# Tuning a nanobody against a bacterial NIPSNAP protein

The starting design is a 113-residue nanobody (VHH) that sits against the helices, strands and one loop of a bacterial NIPSNAP family protein. All structures and binding outcomes here are computed predictions, with no laboratory measurement behind them.

Target sequence: MLKWKVAAILGVAFGLAGTMWGYAQQRQAPRFYELRTYTASPDRMDKLLARFRNHTTKLFEKHGMTNIGYWTAANGENADRTLIYIMAYPSREAREASWKAFGADPVWQKVAADSQADGVRLAEKVESRYMVPTDFSPMK

Starting nanobody: QVQLVESGGGLVQPGRSLRLSCAASGYDLSGNSVAWYRQAPGKQRELVASIESDGFISYADSVKGRFTISRDNGKNTVYLQMNSLKPEDTAVYYCNVDFNAYWGQGTQVTVSS

The two are predicted to dock like this:
Amino acid sequence: MLKWKVAAILGVAFGLAGTMWGYAQQRQAPRFYELRTYTASPDRMDKLLARFRNHTTKLFEKHGMTNIGYWTAANGENADRTLIYIMAYPSREAREASWKAFGADPVWQKVAADSQADGVRLAEKVESRYMVPTDFSPMK
Amino acid sequence: QVQLVESGGGLVQPGRSLRLSCAASGYDLSGNSVAWYRQAPGKQRELVASIESDGFISYADSVKGRFTISRDNGKNTVYLQMNSLKPEDTAVYYCNVDFNAYWGQGTQVTVSS
Repeated sequence: MLKWKVAAILGVAFGLAGTMWGYAQQRQAPRFYELRTYTASPDRMDKLLARFRNHTTKLFEKHGMTNIGYWTAANGENADRTLIYIMAYPSREAREASWKAFGADPVWQKVAADSQADGVRLAEKVESRYMVPTDFSPMK
Repeated sequence: QVQLVESGGGLVQPGRSLRLSCAASGYDLSGNSVAWYRQAPGKQRELVASIESDGFISYADSVKGRFTISRDNGKNTVYLQMNSLKPEDTAVYYCNVDFNAYWGQGTQVTVSS
């Protein structure tokens, strides 16, 4: 009976420790962030903003991408054609799955095609930077 | 003017290989996400493979182990090596930059005995 009591105590201790460890890891796991910068094609900034306002932001949320914020540039080259936004994801792998689903969505494909039916891309340049929070960031 | 040109499609027997190319002009692919999609008649367009600017690669489950995506920044070109082709791989294949759904003509792949 001593062996099963020790095994039961150790089993409970391992289970509790494992549960606390899993809980702590889940609560403290930082999100994965992406800074995206679009330079709109000439005369396309209003259309680009309208596509985001009316369609893209909702489609991002539909596919598990969290909208953090959207800005236009306050200075710099092409400020009047610059849209800057930040997305958050549960992980890098989740980001890849979300963009895959977004890119395959027939609603997005039609919205993108319709907005560019004249053969001019709304964004002539897209830049992306991946980011992870520091331990002092209020947003994680 | 930005152009993406897909090439390398054709008619092949099951079990054979093809290499698709996506060449860009007027646009530098090295800083961007590039993806291969395919669309069979009567079906939705699906993502097949993607390569991110930092080299992260993703595949659809149906092609893992058979298809390989790669990038040659010196030629501003992305490739899709397709091995062990099956009839269900028959589709028009498209390349796409930054998940912008601006589509070209694509390249036809037909796998038939």

Numbering is sequential along each chain rather than by an antibody scheme.

The binder's CDR2 faces a charged helix: Glu52 and Asp54 form salt bridges with target Arg95 and Arg92, and Phe56 rests on target Arg92 and Glu96. CDR3 runs from Asp98 to Tyr102, passing target Val126, Trp99, Gln116 and Arg121. CDR1 and the framework add further contacts.

Each mutant is compared with the parent, the best design so far. All swaps are in the binder.

## 1. p.Ala101Pro/p.Tyr102Val

What happens when the end of CDR3 takes a proline and a valine?

Result: Predicted affinity falls, and the starting design stays. In the parent, Ala101 touches target Gln109, while Tyr102 lies on target Gly119 and Arg121 and hydrogen-bonds to the Gly119 backbone. Valine cannot supply that side-chain bond, but the mutant's placement is too uncertain to establish a cause.

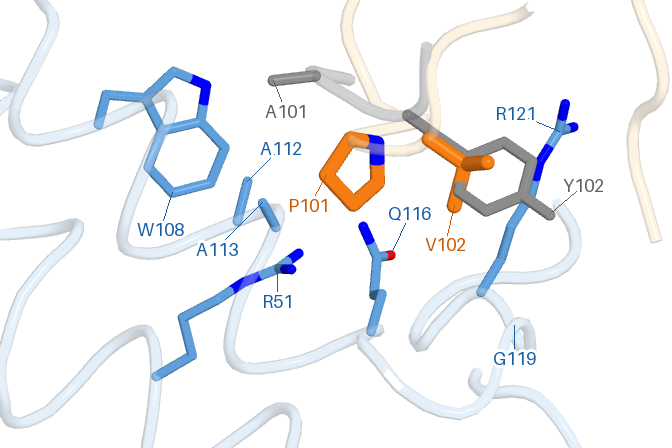
The p.Ala101Pro/p.Tyr102Val mutant is overlaid on the parent's pose near target Gln116 and Arg121, with old side chains gray, new ones orange and target residues blue. Dashes in these pictures mark polar contacts in a single prediction; some don't hold up in repeat predictions, and the text doesn't count them.

## 2. p.Asp98Glu/p.Phe99Leu

How does CDR3 respond to a longer acid and an aliphatic neighbor?

Result: The pair is predicted to be deleterious and is dropped. The parent's Asp98 touches target Val126, and its Phe99 lies against target Trp99 and Gly103. Leucine may cover that surface less well than a flat ring, though no dependable pose emerges.

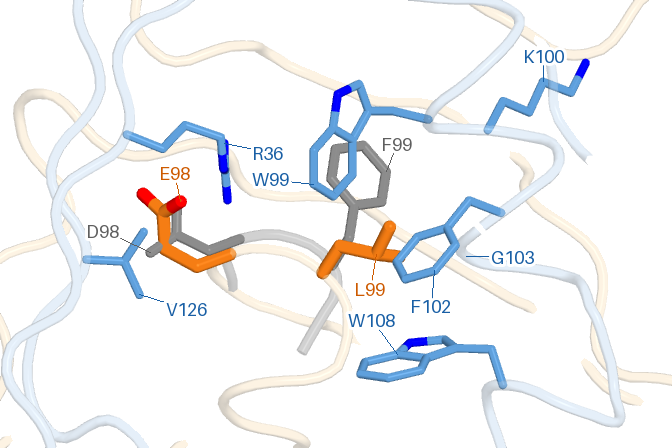
The p.Asp98Glu/p.Phe99Leu mutant is overlaid on the parent's pose near target Trp99 and Val126.

## 3. p.Asp54Glu/p.Phe99Tyr

What follows from lengthening a CDR2 acid and adding a hydroxyl in CDR3?

Result: A predicted loss leaves the parent unchanged. Asp54 pairs with target Arg92 and touches target Tyr130. Glutamate keeps the charge but may hold it at an awkward distance. With the mutant's position unresolved, tyrosine's contribution is unknown.

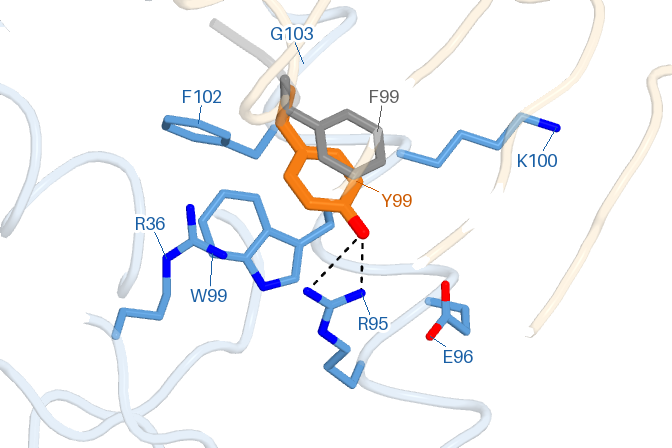
The p.Phe99Tyr swap is shown with target Trp99, Phe102 and Gly103.

## 4. p.Phe56Tyr/p.Ala101Pro

How does a CDR2 tyrosine combine with a CDR3 proline?

Result: Predicted affinity rises sharply, and this mutant becomes the parent. Tyr56 keeps phenylalanine's contacts with target Arg92 and Glu96. Where Ala101 touched only target Gln109, Pro101 also reaches Trp108 and Ala112, and its backbone hydrogen-bonds to Gln116. Proline may steady the loop while tyrosine suits the charged helix, but the credit cannot be divided.

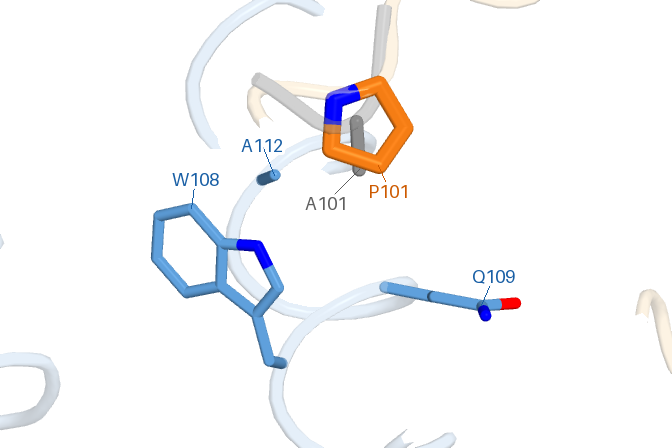
The p.Ala101Pro swap is shown beside target Trp108, Gln109 and Ala112.

## 5. p.Asp54Asn/p.Asp98Leu

What is the effect of neutralizing two aspartates?

Result: The predicted loss is large, so both are retained. Asparagine cannot reproduce Asp54's salt bridge with target Arg92. Leucine might seem a natural partner for target Val126, which Asp98 touches, but the mutant finds no convincing placement.

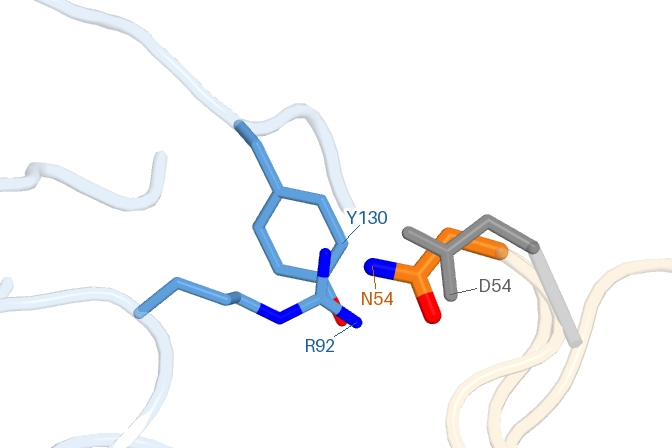
The p.Asp54Asn swap is overlaid on the parent's pose beside target Arg92 and Tyr130.

## 6. p.Tyr56Ala/p.Phe99Tyr

What if CDR2 gives up a ring while CDR3 gains a hydroxyl?

Result: Predicted affinity drops, and the parent stands. Ala56 only grazes target Arg92 and Glu96, where Tyr56 rested. Tyr99 keeps phenylalanine's contacts and adds target Phe102. Nearby, binder Asn100 gains contact with target Trp108, while binder Pro101 loses its backbone bond to Gln116. Lost packing at position 56 plausibly contributes.

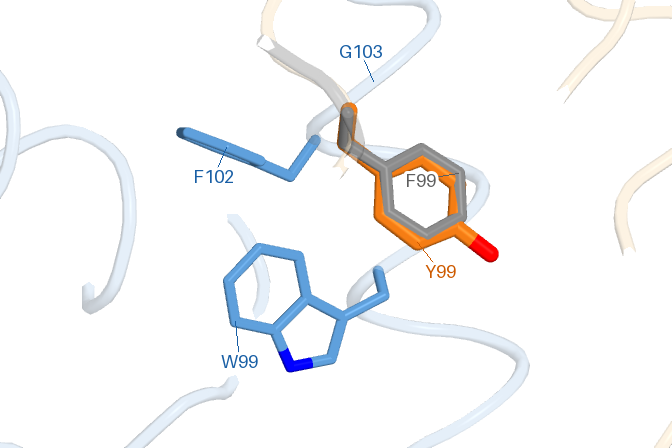
The p.Phe99Tyr swap is shown against target Trp99, Phe102 and Gly103.

## 7. p.Asp54Asn/p.Phe99Met

How do an amide at 54 and a flexible chain at 99 fare?

Result: They are predicted to be strongly deleterious and are discarded. The swaps remove the charge facing target Arg92 and the ring against target Trp99. Either could matter, and the modelled complex is too doubtful to distinguish them.

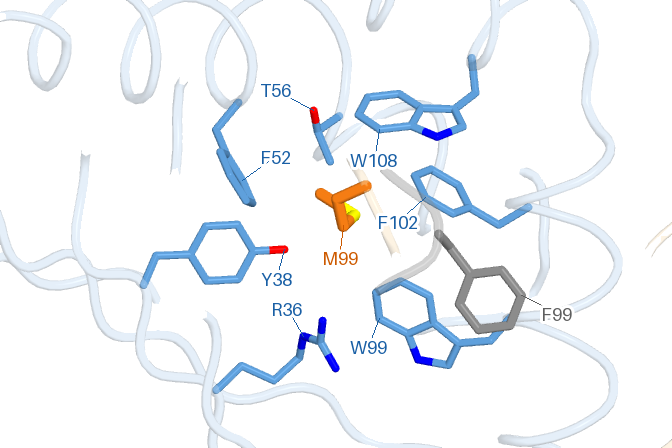
The p.Phe99Met swap is shown with target Trp99, Phe102 and Trp108.

## 8. p.Phe99Tyr/p.Asn100Ser

What does tyrosine at 99 do beside a smaller polar residue?

Result: Predicted affinity falls steeply, and neither swap is kept. The parent's Asn100 hydrogen-bonds to target Gln116 and, through its backbone, to Arg121. Serine may be too short to reach Gln116, although its contacts cannot be reliably assigned.

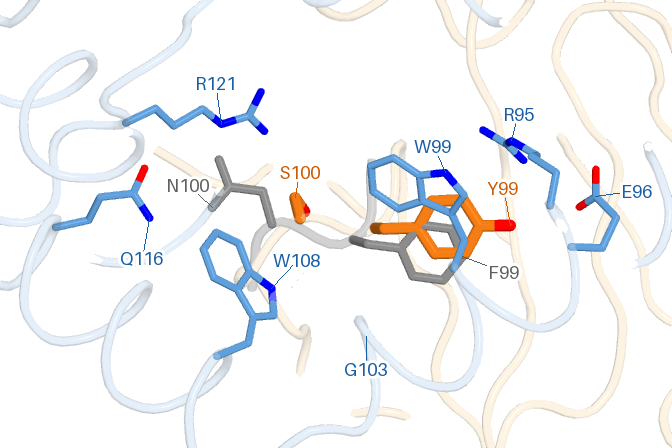
The p.Phe99Tyr/p.Asn100Ser swaps are shown with target Trp99, Gln116 and Arg121.

## 9. p.Glu52Lys/p.Phe99Tyr

What happens when the same tyrosine accompanies a charge reversal in CDR2?

Result: A large predicted loss keeps the parent in place. Glu52 bridges to target Arg95 but also sits near the like-charged target Glu96. Lysine would trade repulsion from Glu96 for repulsion from Arg95. That may be a poor bargain, though no trustworthy pose confirms it.

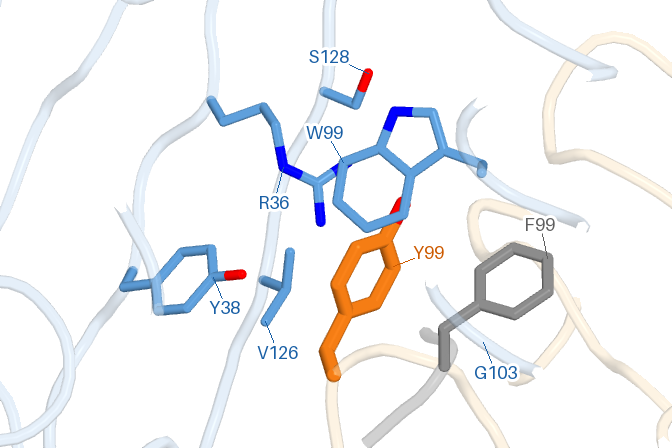
The p.Phe99Tyr swap is overlaid on the parent's pose near target Trp99, Gly103 and Val126.

## 10. p.Phe99Tyr/p.Tyr102Val

How does CDR3 fare with tyrosine added at 99 and replaced at 102?

Result: The predicted gain is large, and both swaps pass into the new parent. Tyr99 adds target Phe102 to its packing on Trp99 and Gly103, keeping the backbone bond to Trp108. Val102 gives up the hydrogen bond to target Gly119, but still touches Gly119 and Arg121 and now meets Gln116.

Elsewhere, binder Asn96 gains a bond to target Arg121, while binder Tyr37 loses one to Gly103 and binder Leu47 leaves Lys100. Both swaps appeared earlier in predicted losses, so their value seems to depend on the surrounding residues.

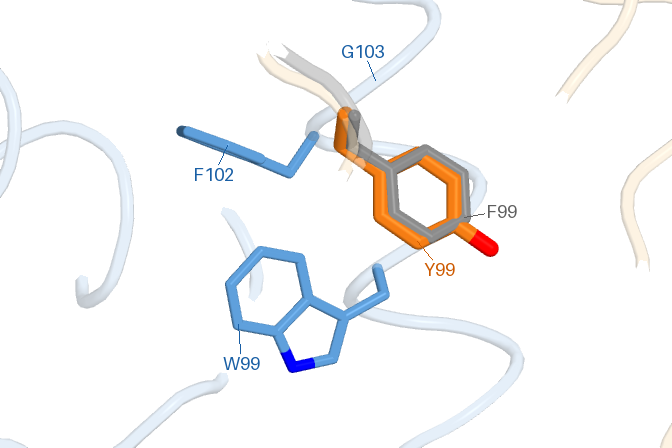
The p.Phe99Tyr swap is shown beside target Trp99, Phe102 and Gly103.

## 11. p.Tyr99Trp/p.Asn100Trp

What do two adjacent tryptophans do to CDR3?

Result: Predicted affinity declines sharply, and the parent remains. Its Tyr99 already lies against target Trp99 and Phe102, and its Asn100 hydrogen-bonds to target Arg51 and Gln116. Two bulky indoles may crowd these sites, though the mutant's pose is uncertain.

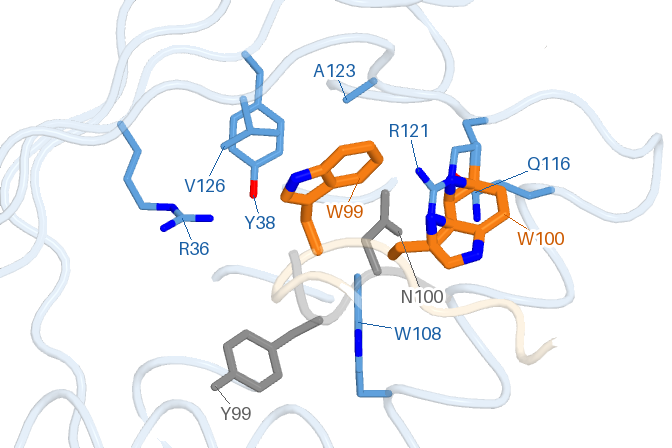
The p.Tyr99Trp/p.Asn100Trp swaps are shown with target Trp108, Gln116 and Arg121.

## 12. p.Glu52Trp/p.Tyr56His

How does the charged helix receive tryptophan and histidine?

Result: This combination is predicted to be highly deleterious and is set aside. Tryptophan cannot replace Glu52's salt bridge with target Arg95, and histidine offers a smaller ring to target Arg92 and Glu96. Without a credible pose, both explanations are tentative.

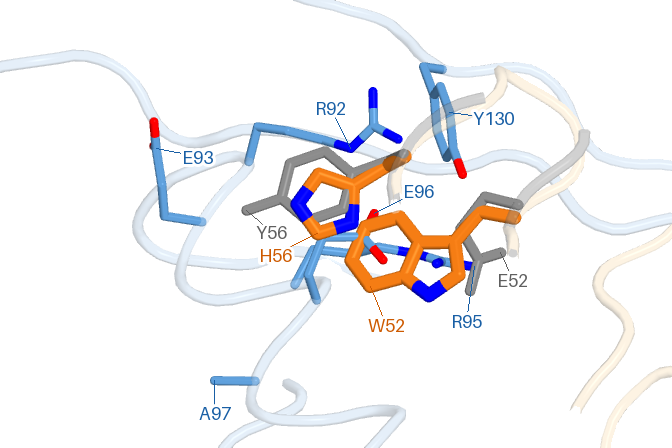
The p.Glu52Trp/p.Tyr56His mutant is overlaid on the parent's pose near target Arg92, Arg95 and Glu96.

## 13. p.Tyr59Arg/p.Asp98Phe

What comes of an arginine in CDR2 and a phenylalanine in CDR3?

Result: The parent is retained after a heavy predicted loss. Its Tyr59 makes a backbone hydrogen bond to target Lys100, where arginine could bring like charges together. Phenylalanine, like leucine earlier, replaces the small acid beside target Val126 with a hydrophobe. The mutant's contacts remain undetermined.

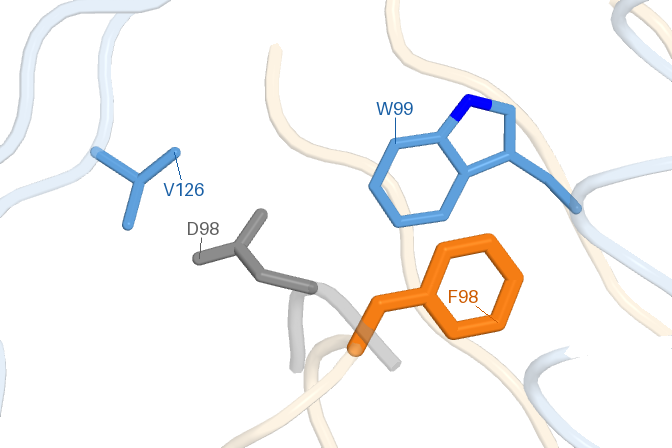
The p.Asp98Phe swap is overlaid on the parent's pose beside target Trp99 and Val126.

## 14. p.Glu52Gln/p.Val102His

What changes with a neutral amide at 52 and histidine at 102?

Result: Predicted affinity falls a long way, so the parent is unchanged. Gln52 exchanges the salt bridge with target Arg95 for hydrogen bonds to Arg95 and Glu96. His102 restores a bond to the target Gly119 backbone but loses valine's contact with Gln116. Binder Asp98 also gains a salt bridge with target Arg36.

These contacts look reasonable and do not readily explain so large a drop. Losing the charge at 52 is one candidate, consistent with the lysine and tryptophan mutants.

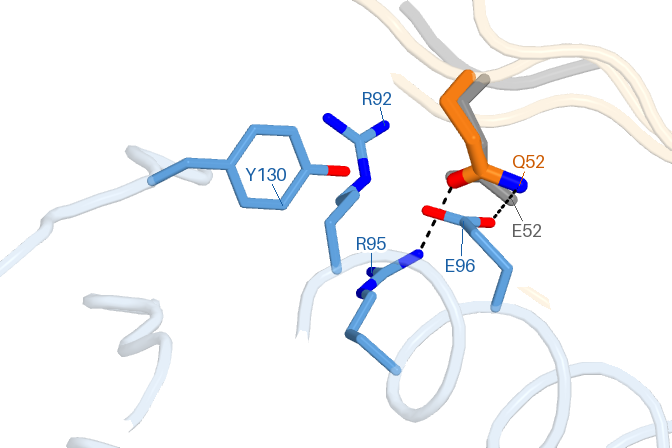
The p.Glu52Gln swap is shown with target Arg92, Arg95 and Glu96.

## 15. p.Tyr99Gly/p.Asn100Gln

What if position 99 loses its side chain and position 100 grows longer?

Result: A major predicted loss means neither swap carries forward. Glycine leaves no ring to cover target Trp99 and Phe102, and glutamine may misplace the amide that bonded to target Arg51 and Gln116. The mutant cannot be placed with any certainty.

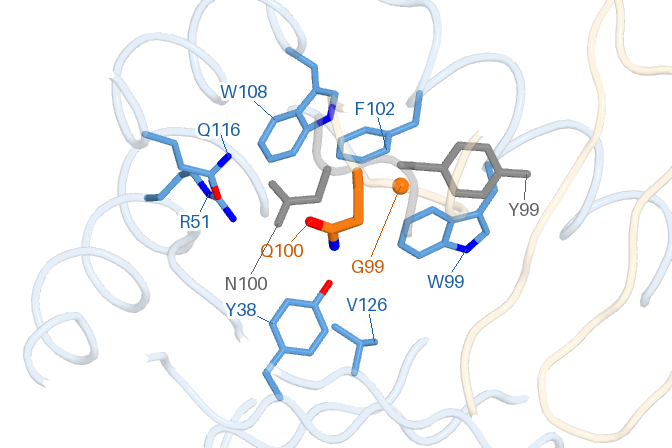
The p.Tyr99Gly/p.Asn100Gln swaps are shown with target Arg51, Trp99 and Gln116.

## 16. p.Asn100Asp/p.Pro101Gly

How does CDR3 behave with an acid at 100 and glycine at 101?

Result: The pair is predicted to be beneficial and is kept. Asp100 turns asparagine's hydrogen bond with target Arg51 into a salt bridge, touches Trp108, and bonds through its backbone to Gln116 instead of Arg121. Gly101 gives up proline's contact with target Ala112 and its bond to Gln116, making only glancing contact.

Binder Tyr27 takes over from binder Asn96 in bonding to target Arg121, and binder Tyr37 regains Gly103. Glycine's flexibility may help the acid reach Arg51, but neither swap is tested alone.

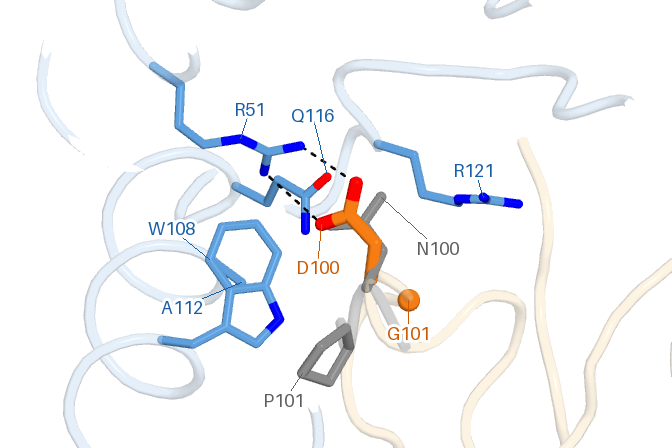
The p.Asn100Asp/p.Pro101Gly swaps are shown with target Arg51, Trp108 and Gln116.

## What this target wants from a binder

The best design is mutant 16, which differs from the start by p.Phe56Tyr/p.Phe99Tyr/p.Asn100Asp/p.Ala101Gly/p.Tyr102Val. Its predicted affinity is far higher, and its interface is modelled with confidence.

Final nanobody: QVQLVESGGGLVQPGRSLRLSCAASGYDLSGNSVAWYRQAPGKQRELVASIESDGYISYADSVKGRFTISRDNGKNTVYLQMNSLKPEDTAVYYCNVDYDGVWGQGTQVTVSS

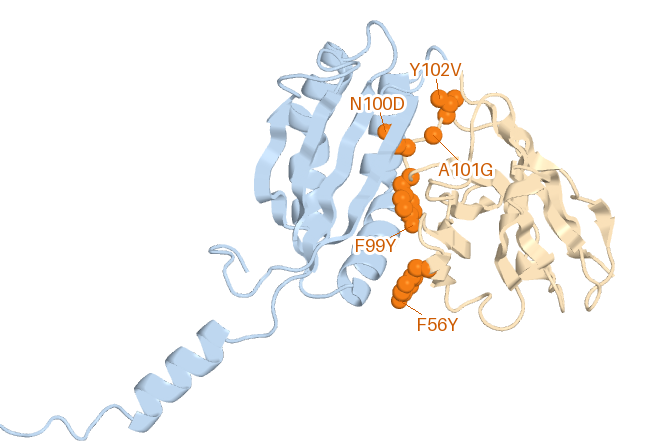
The whole final complex shows the target in pale blue and the binder in pale orange, with side chains that differ from the start as orange spheres.

The predictions favor acids facing the target's arginines. In the final model, binder Glu52 pairs with Arg95, Asp54 with Arg92, Asp98 with Arg121 and Asp100 with Arg51.

They also favor single aromatic rings at binder positions 56 and 99, with tyrosine lying on target Arg92 and Glu96 at the first and on target Trp99 and Gly103 at the second. Compact residues suit the end of CDR3 in the right company: proline or glycine at 101, and valine at 102 against target Gly119 and Arg121.

Predicted losses accompany replacing the acids at 52, 54 or 98, even with a longer acid at the latter two. They also accompany alanine or histidine at 56, arginine at 59, a nonaromatic residue or tryptophan at 99, and serine, glutamine or tryptophan at 100. Because every mutant carries two swaps, these preferences are inferred from combinations.